Mutations in a minibinder against the chaperone SpaK

The surface that the binder covered on SpaK, a type III secretion system chaperone from Pseudomonas, consisted of an exposed strand edge, the loop leading into it, and a largely hydrophobic patch between the sheet and a helix. The starting design, an 83-residue minibinder, paired its first strand with that edge and laid its first helix over the patch. All structures here were generated by computation, and all effects on binding were predicted from them, not measured.

Target sequence: MSSDIAKTLRETLLDLGVRPEQIGYFDRHSSIALNFKMISPIMLTADHHGVWMWSELKNLNSATLNIHAEKLLLLLQHALPSVVTGQPVLGKGLRGYEVKALLDDACMGSAKTLQVALDGFFNLMTSLHSIVE

Starting binder sequence: MKTDEEIIKELFAILTEYFKGKKFDLESITLILPVNEDGDESVEKILDEDGDLVQVYTFKGDELVKITEYEPGSEEAKEELLQ

Structure prediction before any mutation:
Amino acid sequence: MSSDIAKTLRETLLDLGVRPEQIGYFDRHSSIALNFKMISPIMLTADHHGVWMWSELKNLNSATLNIHAEKLLLLLQHALPSVVTGQPVLGKGLRGYEVKALLDDACMGSAKTLQVALDGFFNLMTSLHSIVE
Amino acid sequence: MKTDEEIIKELFAILTEYFKGKKFDLESITLILPVNEDGDESVEKILDEDGDLVQVYTFKGDELVKITEYEPGSEEAKEELLQ
């Protein structure tokens, strides 16, 4: 179900008095979780924009962001392979801070291109976790 | 046009083949699929270090309602991955 339809259904159910905890899974997306020892899982999630590569940065909060902002910005400025905008975005998600990048369509047709993109993102996330521990 | 699920299944096949080469310090790979269009029901397919299916978790919302165990490399495990 598209995110627009799921959002409309959620809003309609809330208007009818359905509790938010009864609604929360209408827009779960097909995803792959790559589980690693030293960093948060790297997620590949498909939606109407394409495929997002993203991961949480668990130890980042307002205080640690303020302390490490310059180092974080220097790392986040580097171009990543196969990212539509060239760089990832640091955002605040539902569970905390996350790093996310929209993958170029070319990754869909090439295992090698996908490997290069994941290697770049993994290396970035490893460096970011090292900063914020 | 391919659905989000079709796209993710194609990526999963690429990644499971790559995972067998162990180019990352990767512990496992999980495929997460909504089972119905409302996203109310989903499955998680968990592969071991060798790329063999070992478990399928079935969720209703956030509630884990079923765990299915597989013998790595069995015909049942292989058939489940093809779905």

Round 1 made two mutations in the starting binder, Ile8Thr and Pro34Gln. Ile8, in the first helix, sat among target Ser30, Ser31, Ile32, Thr45 and Ala46, while Pro34, in the first strand, rested on target His29 and Ser30. The variant looked like a worse binder in the prediction. Thr8 held no lasting contact, Gln34 only grazed target His29, and the binder moved, its Ser42 losing its packing against target Arg28. Shrinking a well-enclosed hydrophobic side chain was a plausible cost, though the two mutations were not separated.

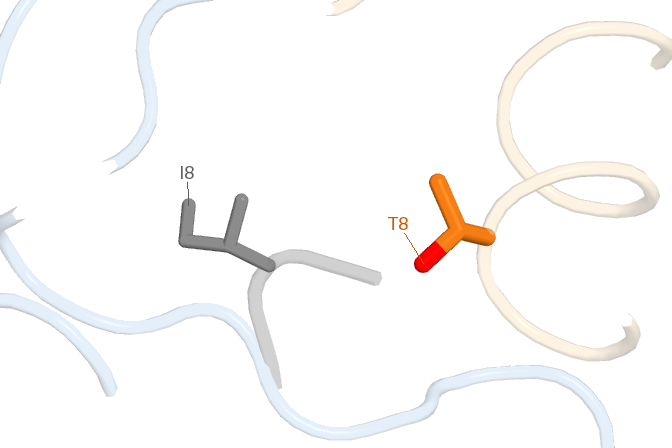
Ile8Thr with the binders superimposed, the old side chain gray and the new one orange; target residues, blue in other close-ups, are too distant to be drawn. These views use one predicted model apiece and draw its polar contacts as dashes; the description keeps to bonds found in a majority of the models.

Round 2 tried Ile29Trp in the first strand, where isoleucine lay against target Leu34. With tryptophan in the sequence, predicted affinity was far lower. The variant could not be placed reliably on the target, so its contacts were unknown. The large ring probably did not fit where the two strands met.

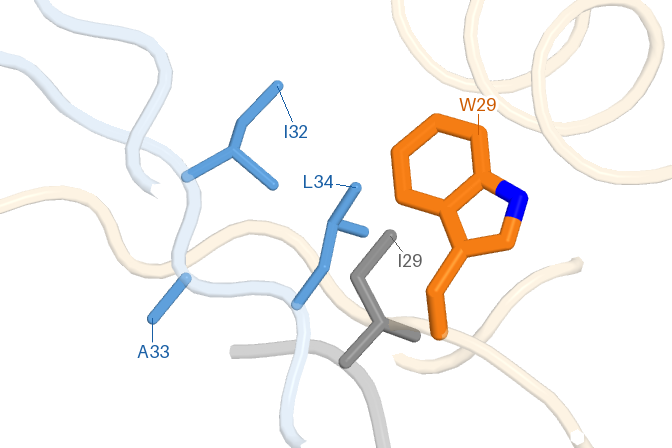
Ile29Trp laid onto the earlier pose, with target Ile32, Ala33 and Leu34.

Round 3 introduced Glu5Tyr in the first helix, where glutamate just brushed target Ser30. The computed call was weaker binding. Tyrosine touched that serine just as lightly, so the contacts did not explain the decline.

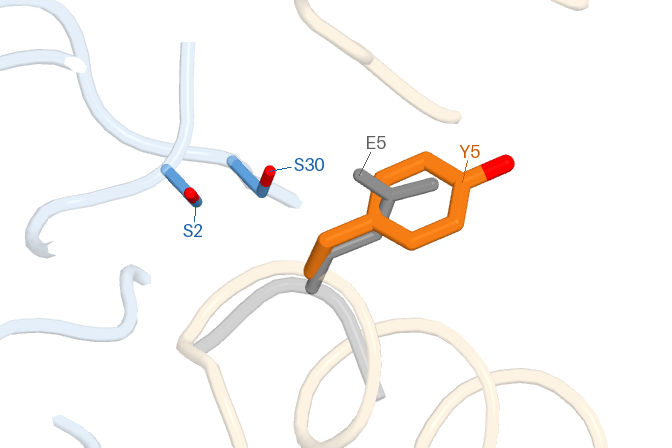
Glu5Tyr, with target Ser2 and Ser30.

Round 4 replaced the same glutamate, at the margin of target Ser30, through Glu5Asn. This was a predicted winner for binding, and the variant became the current lead. Asn5 hydrogen-bonded to target Ser30, including through backbone. A short amide seemed to suit this small polar site better than either glutamate or tyrosine.

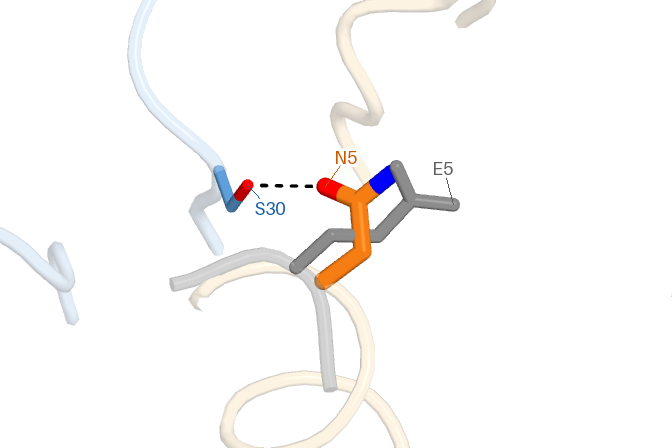
Glu5Asn, with target Ser30.

Round 5 combined Tyr18Lys and Phe24Leu. Tyr18, in the first helix, leaned on target Gln115 and hydrogen-bonded to Asp119, and Phe24, in the following loop, met target Phe36, Asp119 and Phe122. The pair made the modelled binder less sticky. Lys18 scarcely reached target Ala111, Leu24 kept only target Phe122, and binder Ile14 lost target Leu114. The two rings probably covered this surface better than their replacements did, but their separate contributions were unresolved.

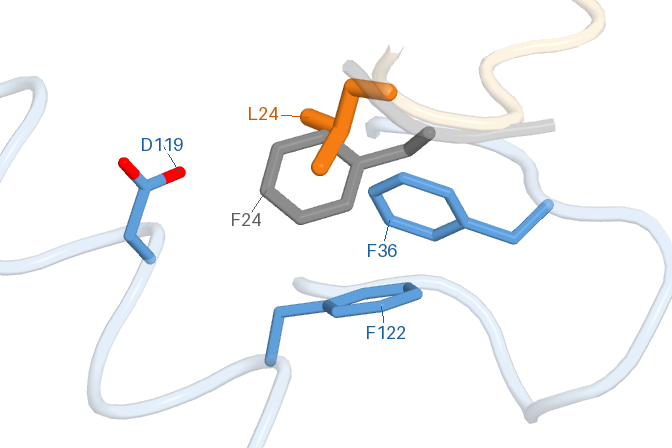
Phe24Leu, with target Phe36, Asp119 and Phe122.

Round 6 made Pro34Ile, changing the proline that lay against His29 and Ser30 of the target loop. The variant was predicted to bind far more tightly and became the current lead, carrying Asn5 with it. Ile34 pressed against target Arg28 and His29 and made a backbone hydrogen bond to Ser30. As the binder resettled, its Ile8 gained target Thr45, while its Asn5 lost the backbone bond to target Ser30, and its Ile14 and Phe24 left target Leu114 and Phe122, respectively. Proline lacks a backbone NH, so freeing that group while adding a side chain able to reach the arginine probably outweighed those losses.

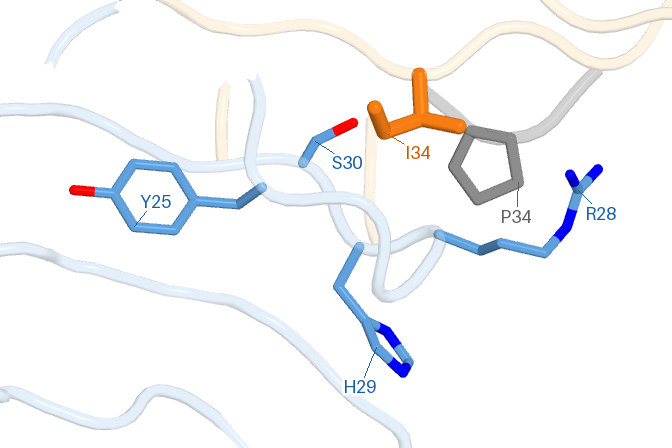
Pro34Ile with the binders superimposed, beside target Tyr25, Arg28, His29 and Ser30.

Round 7 paired Thr30Arg with Ile34Thr. Thr30, in the first strand, bonded backbone to backbone with target Ala33 and also hydrogen-bonded to Asn35, while Ile34 held the target loop from Arg28 to Ser30. In the model, this looked like a much worse binder than the current lead. The binder changed position, Arg30 kept only the backbone pairing, and Thr34 engaged only target His29, touching it and bonding to its backbone. A reduced hold on the loop was a likely cause, though the bulky arginine may have contributed.

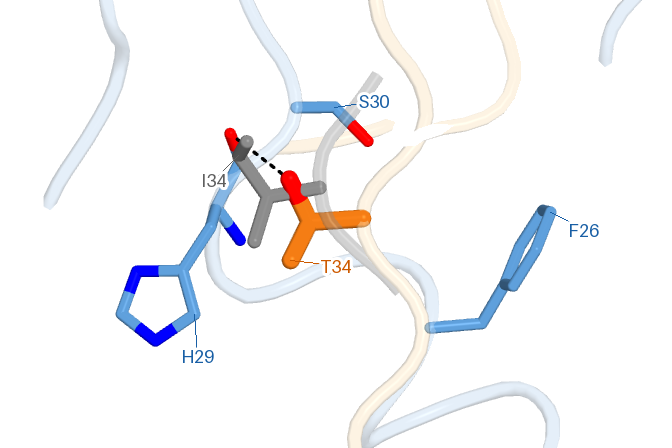
Ile34Thr with the binders superimposed, beside target Phe26, His29 and Ser30.

Round 8 tested Leu15Tyr in the first helix, where leucine bridged target Ile32 and Leu114. Once tyrosine was in place, expected affinity fell sharply. Tyr15 retained target Leu114 but lost Ile32, although binder Ile34 added contact with target Ser30. This hydrophobic recess probably had little room for a ring and no good partner for its hydroxyl.

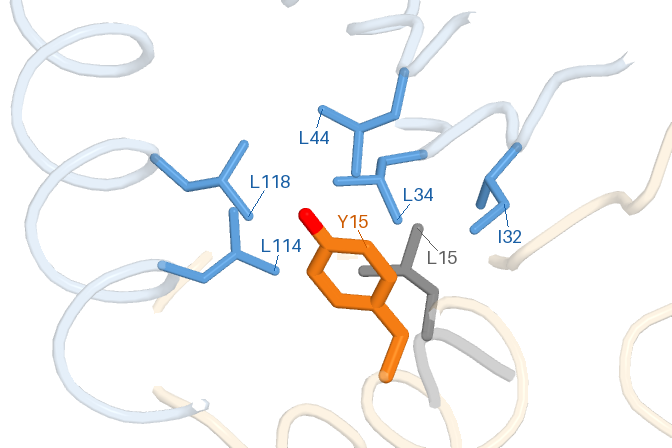
Leu15Tyr, with target Ile32, Leu34, Leu44, Leu114 and Leu118.

Round 9 made Thr30Val, at the threonine bonded to target Ala33 and Asn35. The prediction was essentially no difference in binding, and the current lead stayed. Val30 preserved the backbone pairing with target Ala33 but lost the bond to Asn35, and binder Phe59 picked up target Ile23. Valine has nearly the shape of threonine, so the hydroxyl appeared dispensable, unless the added contact compensated for it.

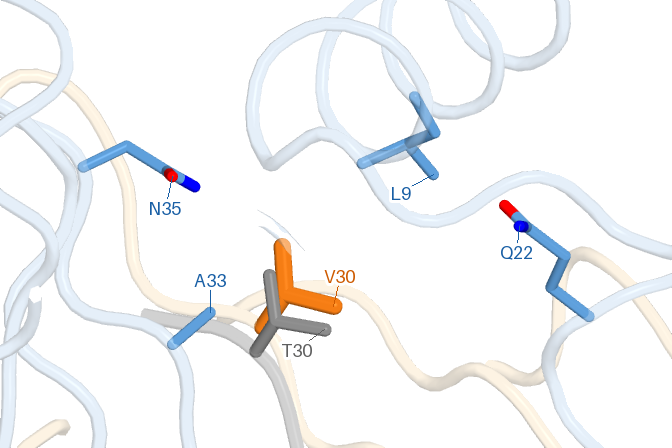
Thr30Val, with target Leu9, Gln22, Ala33 and Asn35.

Round 10 brought together Asp4Asn and Glu27Tyr. Asp4, early in the first helix, touched target Ala46 and Asp47, and Glu27, in the first strand, paired with the backbone of target Asn35 and lay against Phe36 and Lys37. The pair was computed to be neutral for binding and was not kept. Those contacts all survived, binder Tyr27 and Leu26 added packing against target Asn35, and binder Phe24 regained target Phe122. Neither negative charge seemed essential, and the extra contacts brought no evident benefit.

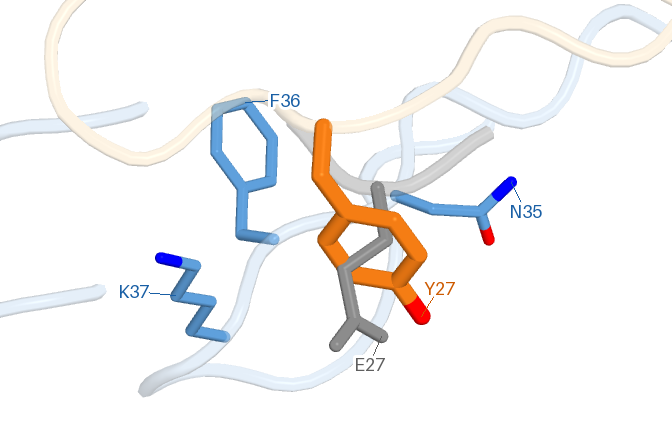
Glu27Tyr, with target Asn35, Phe36 and Lys37.

Round 11 combined Ile34Arg and Leu64His. Ile34 lay along target Arg28, His29 and Ser30, whereas Leu64, in the fourth strand, had no consistent partner. The mutations left the modelled binder about as sticky as before, and neither was carried forward. Arg34 kept the loop contacts and added a hydrogen bond to the backbone of target Asp27. His64 skimmed target Val18 and Ile23, and binder Phe59 also reached the latter. Arginine's long aliphatic stem may have stood in for isoleucine.

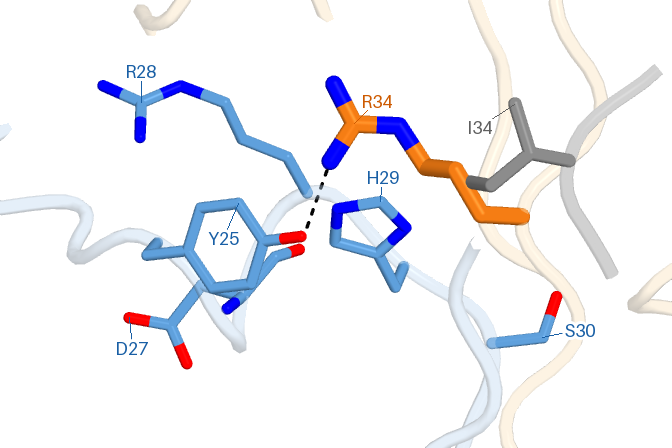
Ile34Arg, with target Tyr25, Asp27, Arg28, His29 and Ser30.

Round 12 tried Ser28Phe in the first strand, where serine made both backbone and side-chain hydrogen bonds with target Asn35. The variant was predicted to bind much like the current lead and was set aside. Phe28 kept the backbone pairing and rested against the same asparagine. The main chain probably mattered more here than the side chain, with packing perhaps offsetting the lost hydroxyl.

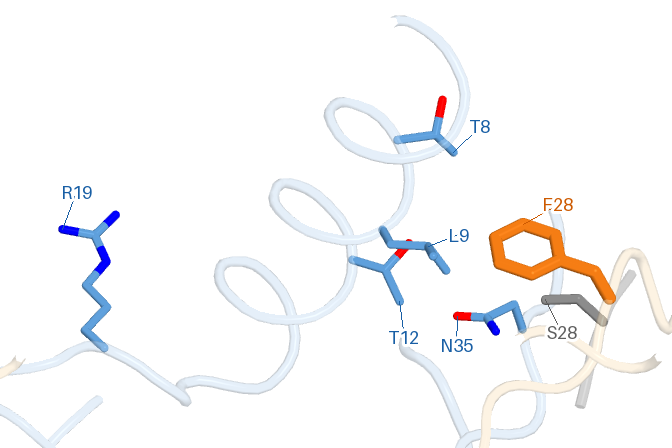
Ser28Phe, with target Thr8, Leu9, Thr12, Arg19 and Asn35.

Round 13 joined Thr30Ile to Ile34Pro, changing the threonine bonded to target Ala33 and Asn35 and the isoleucine on target Arg28, His29 and Ser30. The variant looked far worse in predicted binding. Ile30 lost the bond to target Asn35, and Pro34 lost target Arg28 and the backbone bond to Ser30. The binder moved, recovering some earlier helix contacts, while its Tyr18 left target Ala111 and its Phe19 left target Gln115. This largely reversed round 6, which made proline the likelier cause without clearing Ile30.

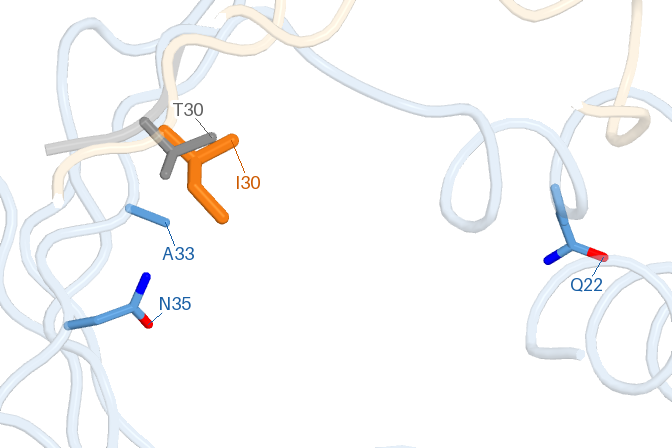
Thr30Ile, with target Gln22, Ala33 and Asn35.

Round 14 introduced Phe24Tyr in the loop and Gln55Leu in the third strand. Neither old residue held a persistent target contact in the current lead. The pair was a predicted winner for binding, and both mutations joined Asn5 and Ile34 in the current lead. Tyr24 still had no regular partner, and Leu55 only brushed target Val18 and Gln22. Elsewhere, binder Thr30 bonded to the backbone of target Glu21, and binder Glu44 and Ile46 met target Phe26 and Gln22, respectively. The binder's sheet may have settled closer to the target, but neither mutation could be credited alone.

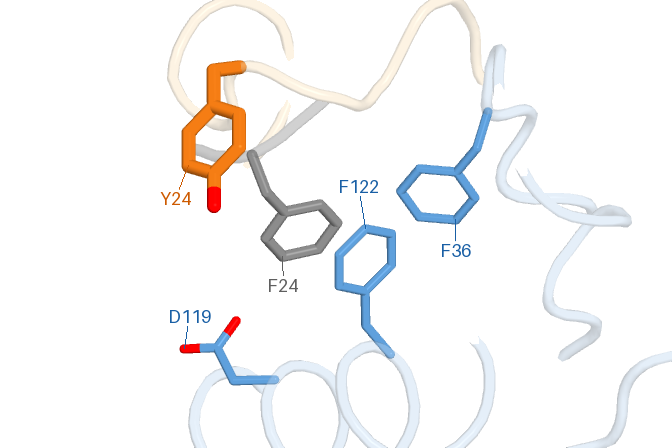
Phe24Tyr, with target Phe36, Asp119 and Phe122.

Round 15 made Leu64Val in the fourth strand, where leucine by now touched target Leu9. With valine in the sequence, computed affinity was lower. Val64 met target Met1 instead, binder Phe59 lost target Leu9 and gained Arg28, and binder Thr30 lost its bond to target Glu21. The shorter side chain probably could not sustain the hydrophobic cluster around target Leu9.

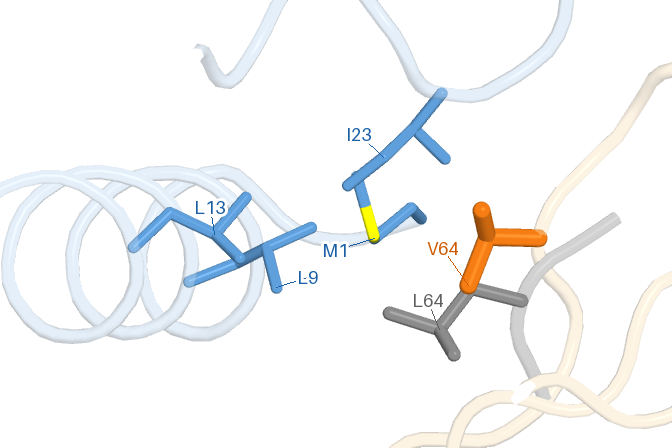
Leu64Val, with target Met1, Leu9, Leu13 and Ile23.

Round 16 paired Phe19Leu with Thr30Ile. Phe19, in the first helix, covered target Leu114 and Gln115, and Thr30 bonded to target Glu21, Ala33 and Asn35. The predicted verdict was weaker binding. Leu19 touched target Leu118 instead, and Ile30 kept only the backbone pairing. The repositioned binder gained contacts with target Gln115 and Leu9 but lost others, including the salt bridge from its Lys23 to target Asp119. Either the missing ring or the larger, nonpolar residue at position 30 could have disturbed the fit.

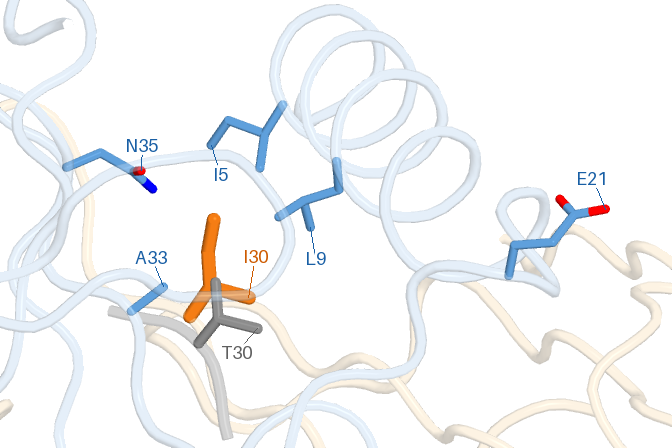
Thr30Ile, with target Ile5, Leu9, Glu21, Ala33 and Asn35.

Round 17 tested Leu15Ile, at the helix leucine between target Ile32 and Leu114. The modelled binder was about as sticky as the current lead, which was retained. Ile15 kept both contacts, and binder Ser42 gained a hydrogen bond to target Arg28. Taken with round 8, this suggested that the recess accepted different branching provided the side chain stayed aliphatic and similar in size.

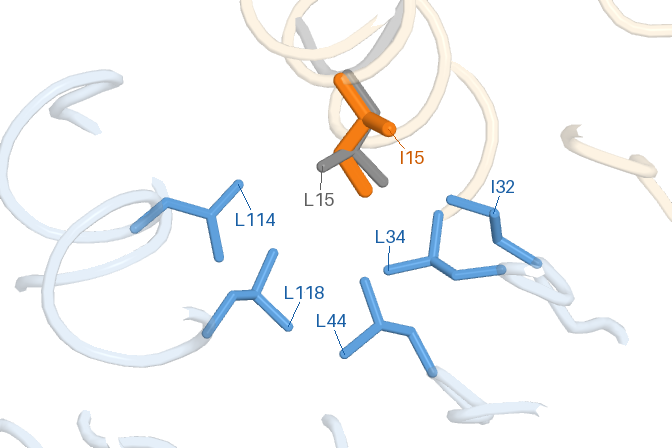
Leu15Ile, with target Ile32, Leu34, Leu44, Leu114 and Leu118.

Round 18 made Ser42Asp in the second strand, where serine had only a glancing contact with target Arg28. The variant was predicted to bind more loosely. Asp42 formed a salt bridge with that arginine, but binder Tyr57 left target Phe26, and binder Thr30 and Asp62 lost their bonds to the backbone of target Glu21 and Met1, respectively. Binder Asp62 already paired with target Arg28, so a second carboxylate may have competed for it and unsettled the sheet's contacts.

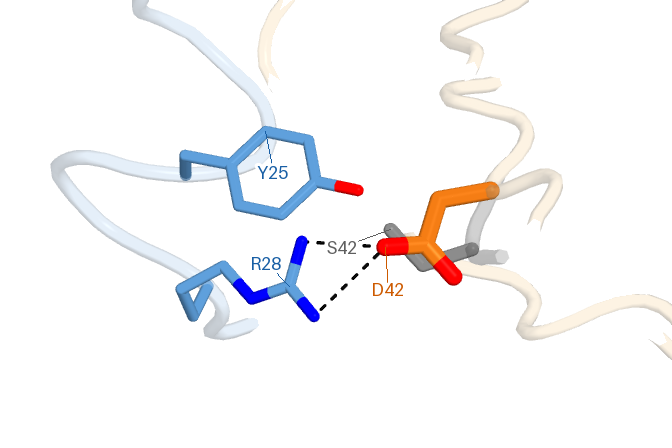
Ser42Asp, with target Tyr25 and Arg28.

The best design overall was the lead from round 14, carrying Glu5Asn, Phe24Tyr, Pro34Ile and Gln55Leu. It was predicted to bind far better than the starting design, and its interface was modelled with confidence.

Final binder sequence: MKTDNEIIKELFAILTEYFKGKKYDLESITLILIVNEDGDESVEKILDEDGDLVLVYTFKGDELVKITEYEPGSEEAKEELLQ

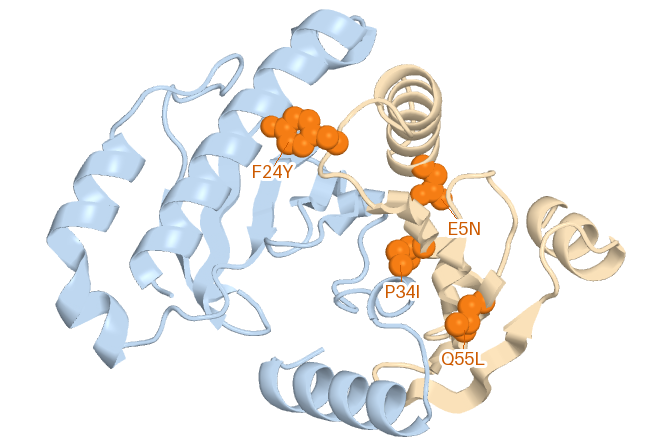
The whole final complex, with the target pale blue, the binder pale orange and the side chains that differ from the start as orange spheres.

The predictions favored a binder whose first strand paired through positions 27, 28, 30 and 32 with the backbone of target Asn35, Ala33 and Ser31. Binder positions 27 and 28 tolerated aromatic rings, but 29 strongly preferred isoleucine to tryptophan. Threonine or valine served at 30, where larger residues appeared only in double mutants that fared worse. The clearest gain came at binder position 34, which favored a free backbone NH and a side chain reaching target Arg28 and His29, as isoleucine and apparently arginine supplied.

On the binder's helix, the predictions favored asparagine at 5 to bond with target Ser30, and leucine or isoleucine at 15 against target Ile32 and Leu114. Paired mutations gave less certain support for keeping binder Ile8, Tyr18 and Phe19, and for adopting Tyr24 and Leu55 together. On the sheet, position 64 favored leucine's reach toward target Leu9 once that contact had formed. The binder changes to avoid were large rings at 15 and 29, proline at 34, tyrosine at 5, valine at 64, and aspartate at 42, whose new salt bridge came with losses elsewhere in the interface.